# Designing a minibinder against a bacterial deazaflavin-dependent oxidoreductase

The target is a bacterial deazaflavin-dependent oxidoreductase of the nitroreductase family.

Target sequence: MPEGSPGDQFLYLTTTGRKTGRPREIEIWFVASGGRYYVLAEHFHAAQWVKNLVRNPRVRVRVGGRTFGASARPLDPARDADAWQTAQRLAREKYGWGDGLPVELILDEASSGGGP

Starting minibinder sequence: NPSEEEVKRLARRFIRRVERFLFGNLGLNGMRKRQIRRYLKNDLEFFLEGEIDLDEFAKDVESYVLHVLRKNGKEELFDEFLEILEEFLRAVQ

Structure prediction before any mutation:
């Protein structure tokens, strides 16, 4: 199974500051579905970390004690209706709240390179 | 004009006052309080680290407070928040 068990409470998301270029890490609730992770923004596109990842979708994800590169994408409620509804439902089930903008996180494959 | 360190101290105090204002006036459960505290902490950190400037920080907090008050049917309290915000802005000028 993917990193970060369903029982973990938090994911740590690092976005690139759109003005400074510096890494900005936040602690956030998350759900997992279909081999992907979702984090939900309560204030939707007003959230600073959402603005960062819209500008630069390359992010870093730390979950379950492991760190991964990832790509991030805010879902569109029309084009991504099924994934949107699923992410919100899972968040309601896990945390009692799901009324946010789902942001899809697709973790990079482990990059442990070649053998000897 | 206040020093950079004084502005940061005032910003931290301002966020604590905003938290007390929201939590003292809204019947929020612990999960909602945690979400709100986390949002405000993130916004503060973005300001302290230079990702957003003072104007952006103030506007983001104002927008978020209005959002929270509306979600809880307490928009009439927004003027009280504005007094807290104006006090902060006067102090950091």
């Amino acid at each position: 199974m993917p990193e970060g068990s369903p029982g973990d409470q938090f994911l740590y998301l690092t976005t690139t500051g759109r003005k400074t270029g510096r890494p900005r890490e936040i602690e956030i609730w998350f759900v997992a579905s279909g081999g992907r992770y979702y984090v939900l923004a309560e204030h939707f596109h007003a959230a600073q970390w959402v603005k960062n990842l819209v500008r630069n979708p390359r992010v870093r994800v730390r979950v379950g004690g492991r760190t991964f590169g990832a790509s991030a994408r805010p879902l569109d409620p029309a084009r991504d209706a099924d994934a949107w509804q699923t992410a919100q439902r899972l968040a309601r089930e896990k945390y009692g709240w799901g009324d946010g903008l789902p942001v899809e996180l697709i973790l990079d494959e482990a990059s442990s390179g070649g053998g000897p | 004009n206040p020093s950079e360190e004084e502005v940061k101290r005032l910003a931290r105090r301002f966020i604590r006052r905003v938290e007390r204002f929201l939590f003292g006036n809204l019947g929020l459960n612990g999960m909602r309080k945690r979400q709100i505290r986390r949002y405000l902490k993130n916004d503060l950190e973005f300001f302290l680290e230079g990702e957003i400037d003072l104007d952006e920080f103030a506007k983001d907090v104002e927008s978020y407070v209005l959002h929270v008050l509306r979600k809880n049917g307490k928009e009439e309290l927004f003027d009280e928040f504005l007094e807290i915000l104006e006090e902060f802005l006067r102090a950091v000028q």

The structures and binding effects described here may be plausible, but all are predictions and none has been measured.

## The face of helix 2

The first design makes two mutations in the binder's second helix, M31N and N42T. M31 rests against the target's W29 and Y95, and N42 against its I26. The pair ranks better than the starting sequence and becomes the parent, the best design so far, on which further mutations are made. N31 keeps the contact with W29 and hydrogen-bonds to the backbone of Y95, while T42 only grazes I26. An amide that satisfies a backbone group is a plausible source of the gain, but neither mutation is tested alone.

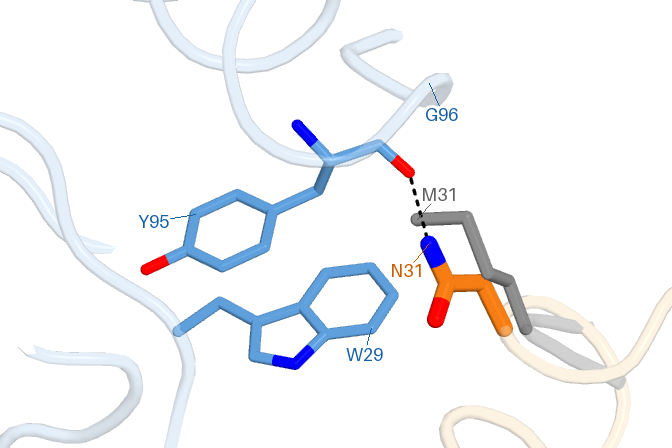
M31N beside target W29, Y95 and G96, with the old side chain in gray, the new one in orange and target residues in blue. These views use one predicted model apiece and draw its polar contacts as dashes; the description keeps to bonds found in a majority of the models.

Next come Q35N and E49T. In the parent, Q35 lies against the target's W29 and W97, and E49 against its R24. This design ranks worse and is set aside. N35 still reaches W29 but loses W97, and T49 hydrogen-bonds to R24. Asparagine, one methylene shorter than glutamine, may be unable to span both tryptophans, though E49T could share the blame.

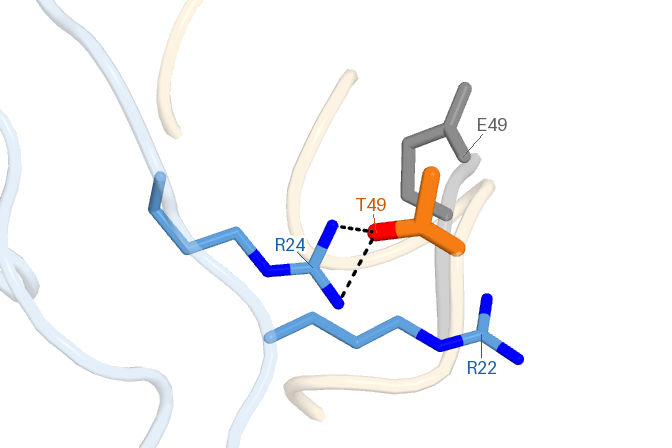
E49T with target R22 and R24.

F46M replaces a binder ring that sits against the target's R24 and Q48, while S63V, in helix 3, replaces a serine that hydrogen-bonds to the target's H43. Together they underperform the parent by a wide margin in silico. The binder cannot be placed reliably, so there are no new contacts to interpret. Losing the flat ring, the hydroxyl or both could be responsible.

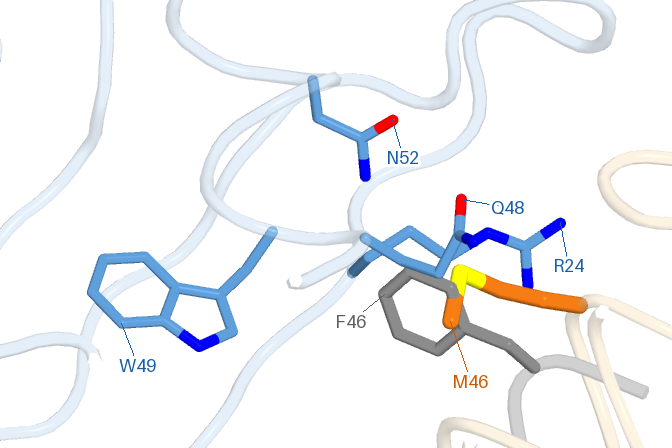
F46M among target R24, Q48, W49 and N52.

## The connecting loop and helix 3

Another design pairs E51P with D60S. E51, in the loop between binder helices 2 and 3, touches the target's G17 and K19 and hydrogen-bonds to the backbone of R18, K19 and T20, as well as to the T20 side chain. Binder D60 only skims the target's H43, A46 and Q48. The result ranks far worse. P51 retains just a faint contact with T20, while S60 stays peripheral. A carboxylate suits a loop offering backbone NH groups and a hydroxyl, and proline's side chain accepts no hydrogen bonds, so E51P is the likelier cause.

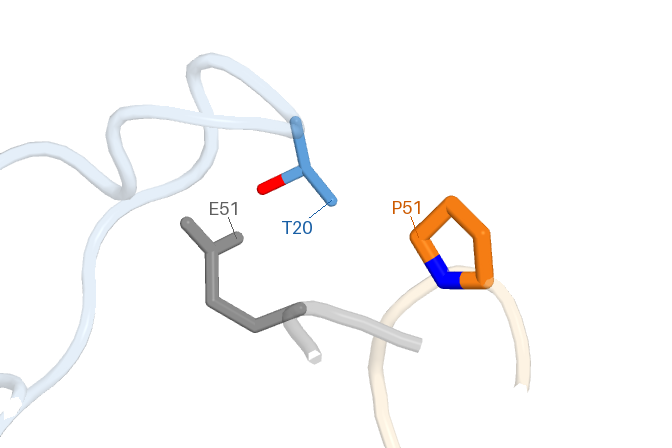
E51P near target T20, with the parent binder superimposed on the new pose.

Q35G and Y64E alter both interface helices. Q35 contacts the target's W29 and W97; Y64 leans on the target's E42 and H43 and hydrogen-bonds to E42. In silico, this design underperforms heavily. G35 makes no lasting contact, and E64, although it hydrogen-bonds to H43, brings a negative charge close to E42. Binder Y39 also loses its hydrogen bond to target H43 and its contact with A47. Charge repulsion and lost packing may both contribute.

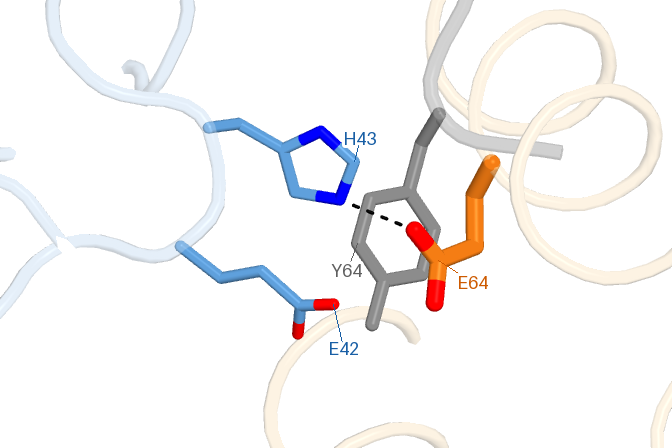
Y64E beside target E42 and H43.

## Helix 2, from target Q48 to target W29

The single mutation D43S changes a binder aspartate that just brushes the target's Q48. The ranking is essentially unchanged, and the parent stays. S43 has no persistent partner on the target, which suggests that the aspartate's glancing contact contributes little.

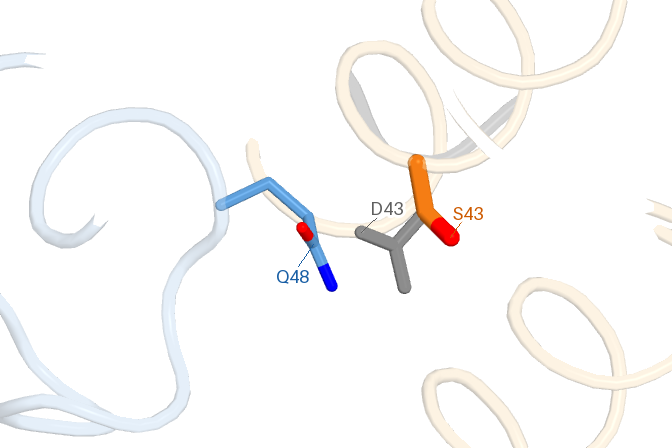
D43S near target Q48.

T42L and F46T sit about one helical turn apart on the binder. T42 lightly touches the target's I26, and F46 lies against its R24 and Q48. The combination ranks worse than the parent. L42 now reaches the target's R24, I26, Q48 and W49, whereas T46 keeps only Q48. Elsewhere, binder R34 picks up contacts with target F10 and E27. Added contacts therefore do not guarantee a better design; perhaps they cannot replace an aromatic ring against the arginine.

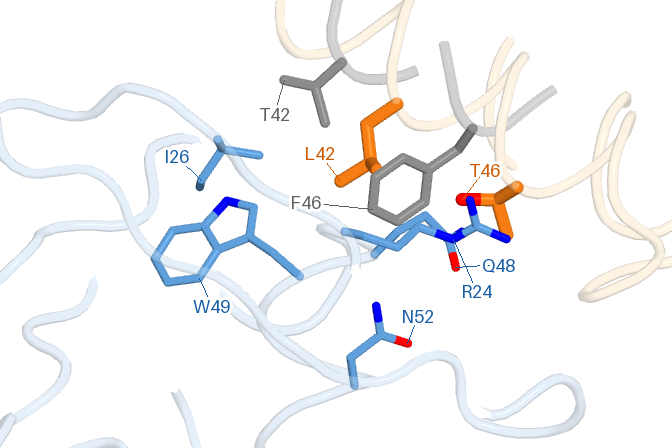
T42L and F46T with target R24, I26, Q48, W49 and N52.

R34Y changes a binder arginine that has no stable contact with the target in the parent. The design outperforms the parent in silico and takes its place, now carrying M31N, R34Y and N42T. Y34 nestles against the target's F10 and W29 and hydrogen-bonds to its E27. Because the mutation is made alone, it earns the credit. Tyrosine probably fits because its ring covers the aromatic patch while its hydroxyl serves the neighboring carboxylate.

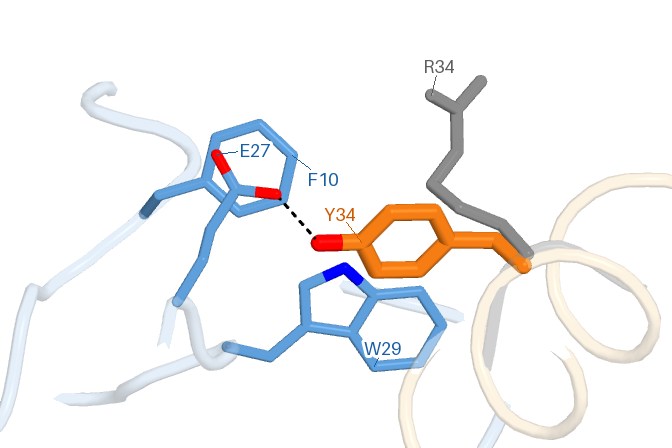
R34Y with target F10, E27 and W29.

On this parent, D43H revisits the binder aspartate at the edge of target Q48. It ranks worse. The new histidine presses against Q48, and binder D60 gains a hydrogen bond to the same glutamine. These contacts do not explain the decline, and losing the negative charge alone seems unlikely to, since serine is tolerated here in the earlier parent.

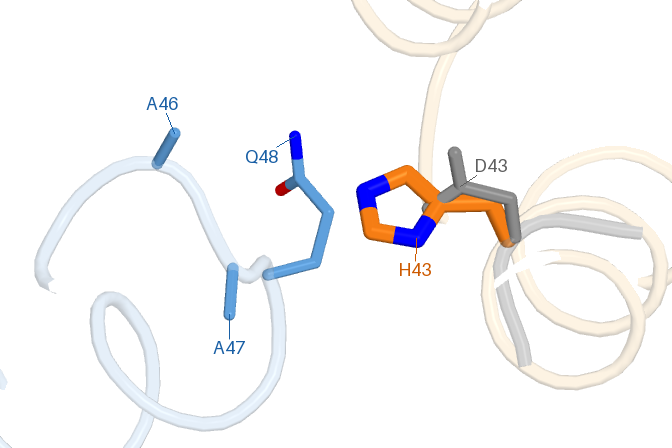
D43H near target A46, A47 and Q48.

## Around the connecting loop

E51V replaces the binder glutamate that hydrogen-bonds to the target's R18, K19 and T20 and, in this parent, also forms a salt bridge with its R24. This one mutation makes the design rank far worse. V51 merely grazes the target loop, without the hydrogen bonds or the salt bridge. Valine lacks proline's unusual backbone constraint, so the simplest reading of both results is that the site needs the carboxylate.

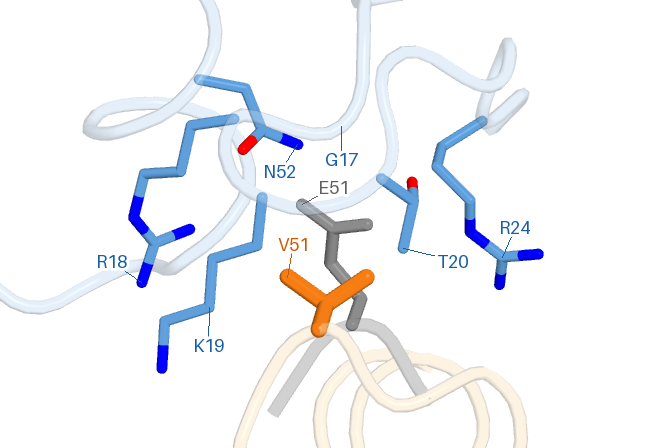
E51V beside target G17, R18, K19, T20 and R24.

D55E lengthens an acidic side chain in binder helix 3 that makes no sustained contact with the target. The design ranks level with the parent and is not kept. E55 finds no partner either, as might be expected of a conservative change away from the interface.

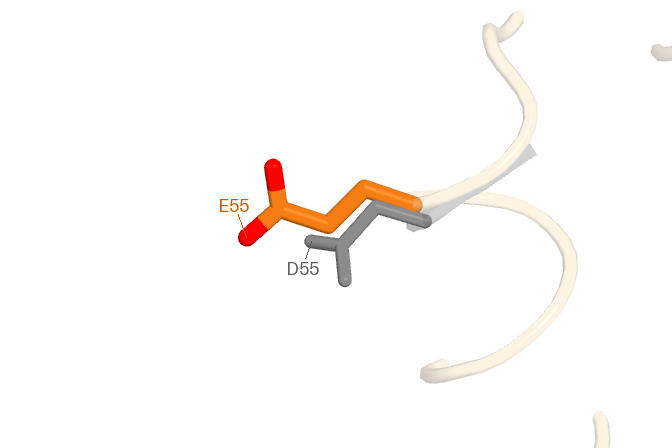
D55E, with no target residue near enough to be drawn.

## The target's tryptophans and polar loops

Q35L puts a hydrophobic side chain where the binder's glutamine meets target W29 and W97. It performs about as well as the parent in silico, and Q35 is retained. L35 contacts both rings, suggesting that reach matters more here than the amide; the shorter asparagine and glycine both appear in lower-ranked designs. Elsewhere, binder R38 gains a hydrogen bond to the backbone of target E27, while binder S63 and H67 lose theirs to target H43 and E42.

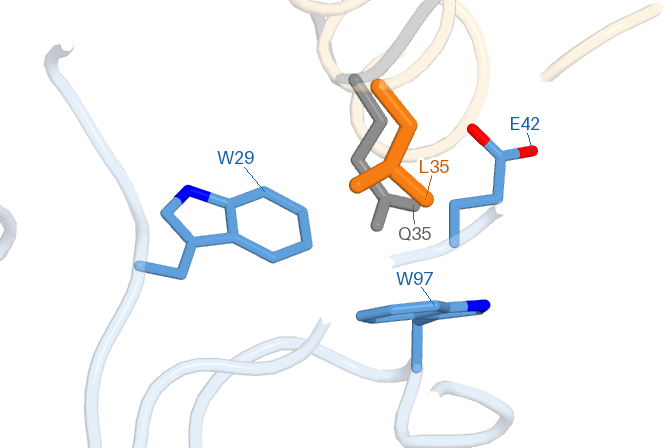
Q35L with target W29, E42 and W97.

The next design combines E19I and H67R. E19, in binder helix 1, has no regular target contact, while H67 touches the target's E42 and H43 and hydrogen-bonds to E42. The ranking hardly moves, so neither mutation is carried forward. I19 remains unengaged. R67 hydrogen-bonds to the backbone of E42 and rests on target F44, while binder S63 loses its bond to H43. One set of contacts seems to be traded for another of similar worth.

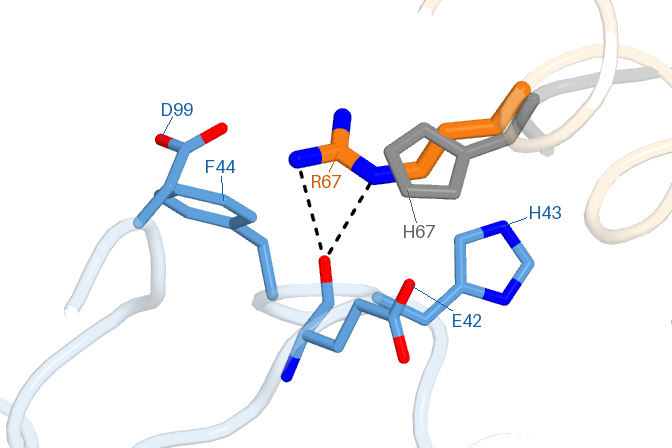
H67R among target E42, H43, F44 and D99.

E51R reverses the charge of the binder residue that engages the target's G17–T20 stretch and R24, and Y64V removes the ring lying on the target's E42 and H43. This design ranks far worse, with no dependable model of the complex. An arginine would plausibly be repelled by K19 and R24 and could not accept the glutamate's hydrogen bonds, but the effect of Y64V cannot be separated.

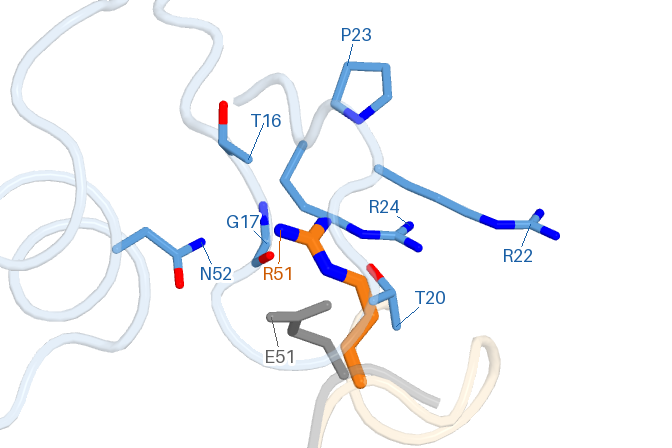
E51R overlaid on the parent's pose, near target G17, T20, R22 and R24.

Q35L returns with D53E. Q35 contacts the two target tryptophans, and D53, in the binder's loop, just reaches target K19. The design ranks on a par with the parent, which stays in place. L35 touches target W29, E42 and W97, E53 forms a salt bridge with K19, and binder E56 gains polar contacts with target R18 and Q48. Binder S63 and H67 again lose their hydrogen bonds. These changes may cancel, or the new salt bridges may add little in competition with water.

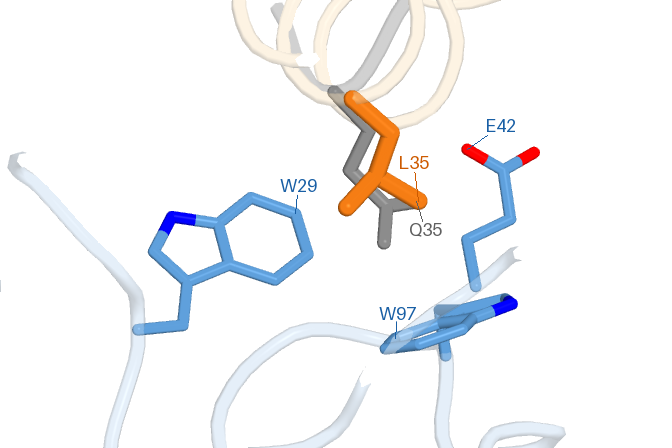
Q35L, in the design that also carries D53E, beside target W29, E42 and W97.

D53E is also paired with E49A. In the parent, E49 lies along target R24 and D53 skims target K19. Here too the ranking stays about the same, and the mutations are dropped. A49 makes only faint contact with target T20 and R24, while E53 again bridges to K19 and binder E56 engages target R18 and Q48. E49 appears dispensable, unless D53E is compensating for its loss.

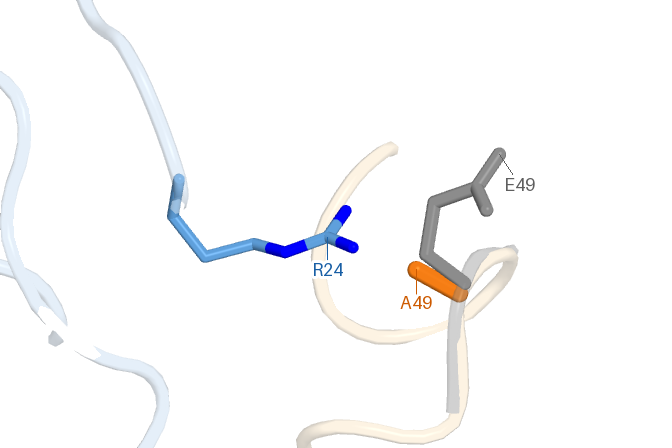
E49A next to target R24.

## The interface as a whole

The best design carries M31N, R34Y and N42T. It ranks far better than the starting sequence, and its interface is predicted with confidence.

Final sequence: NPSEEEVKRLARRFIRRVERFLFGNLGLNGNRKYQIRRYLKTDLEFFLEGEIDLDEFAKDVESYVLHVLRKNGKEELFDEFLEILEEFLRAVQ

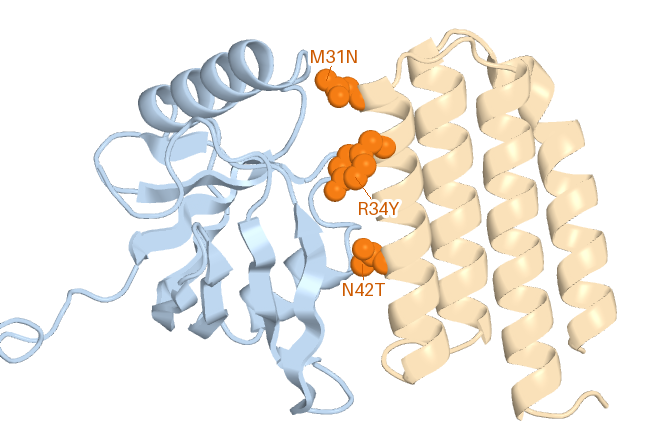
The final complex, with the target in pale blue, the binder in pale orange and the M31N, R34Y and N42T side chains as orange spheres.

Above all, the predictions favor glutamate at binder position 51, hydrogen-bonding to the target's R18–T20 loop and pairing with its R24. Every design that replaces it ranks far worse. At the target's aromatic patch of F10, W29, Y95 and W97, they favor tyrosine at binder position 34 and a side chain at 35 that reaches both tryptophans, either glutamine or leucine. Binder N31 and T42 are supported only as a pair.

The predictions also favor keeping binder F46 against target R24 and Q48, and binder Y64 against target E42 and H43, although that evidence comes from double mutations. They argue against histidine at binder position 43 and, less directly, against an acid at 64 or a short side chain at 35. Changes away from the interface and an extra salt bridge to target K19 bring no evident predicted gain.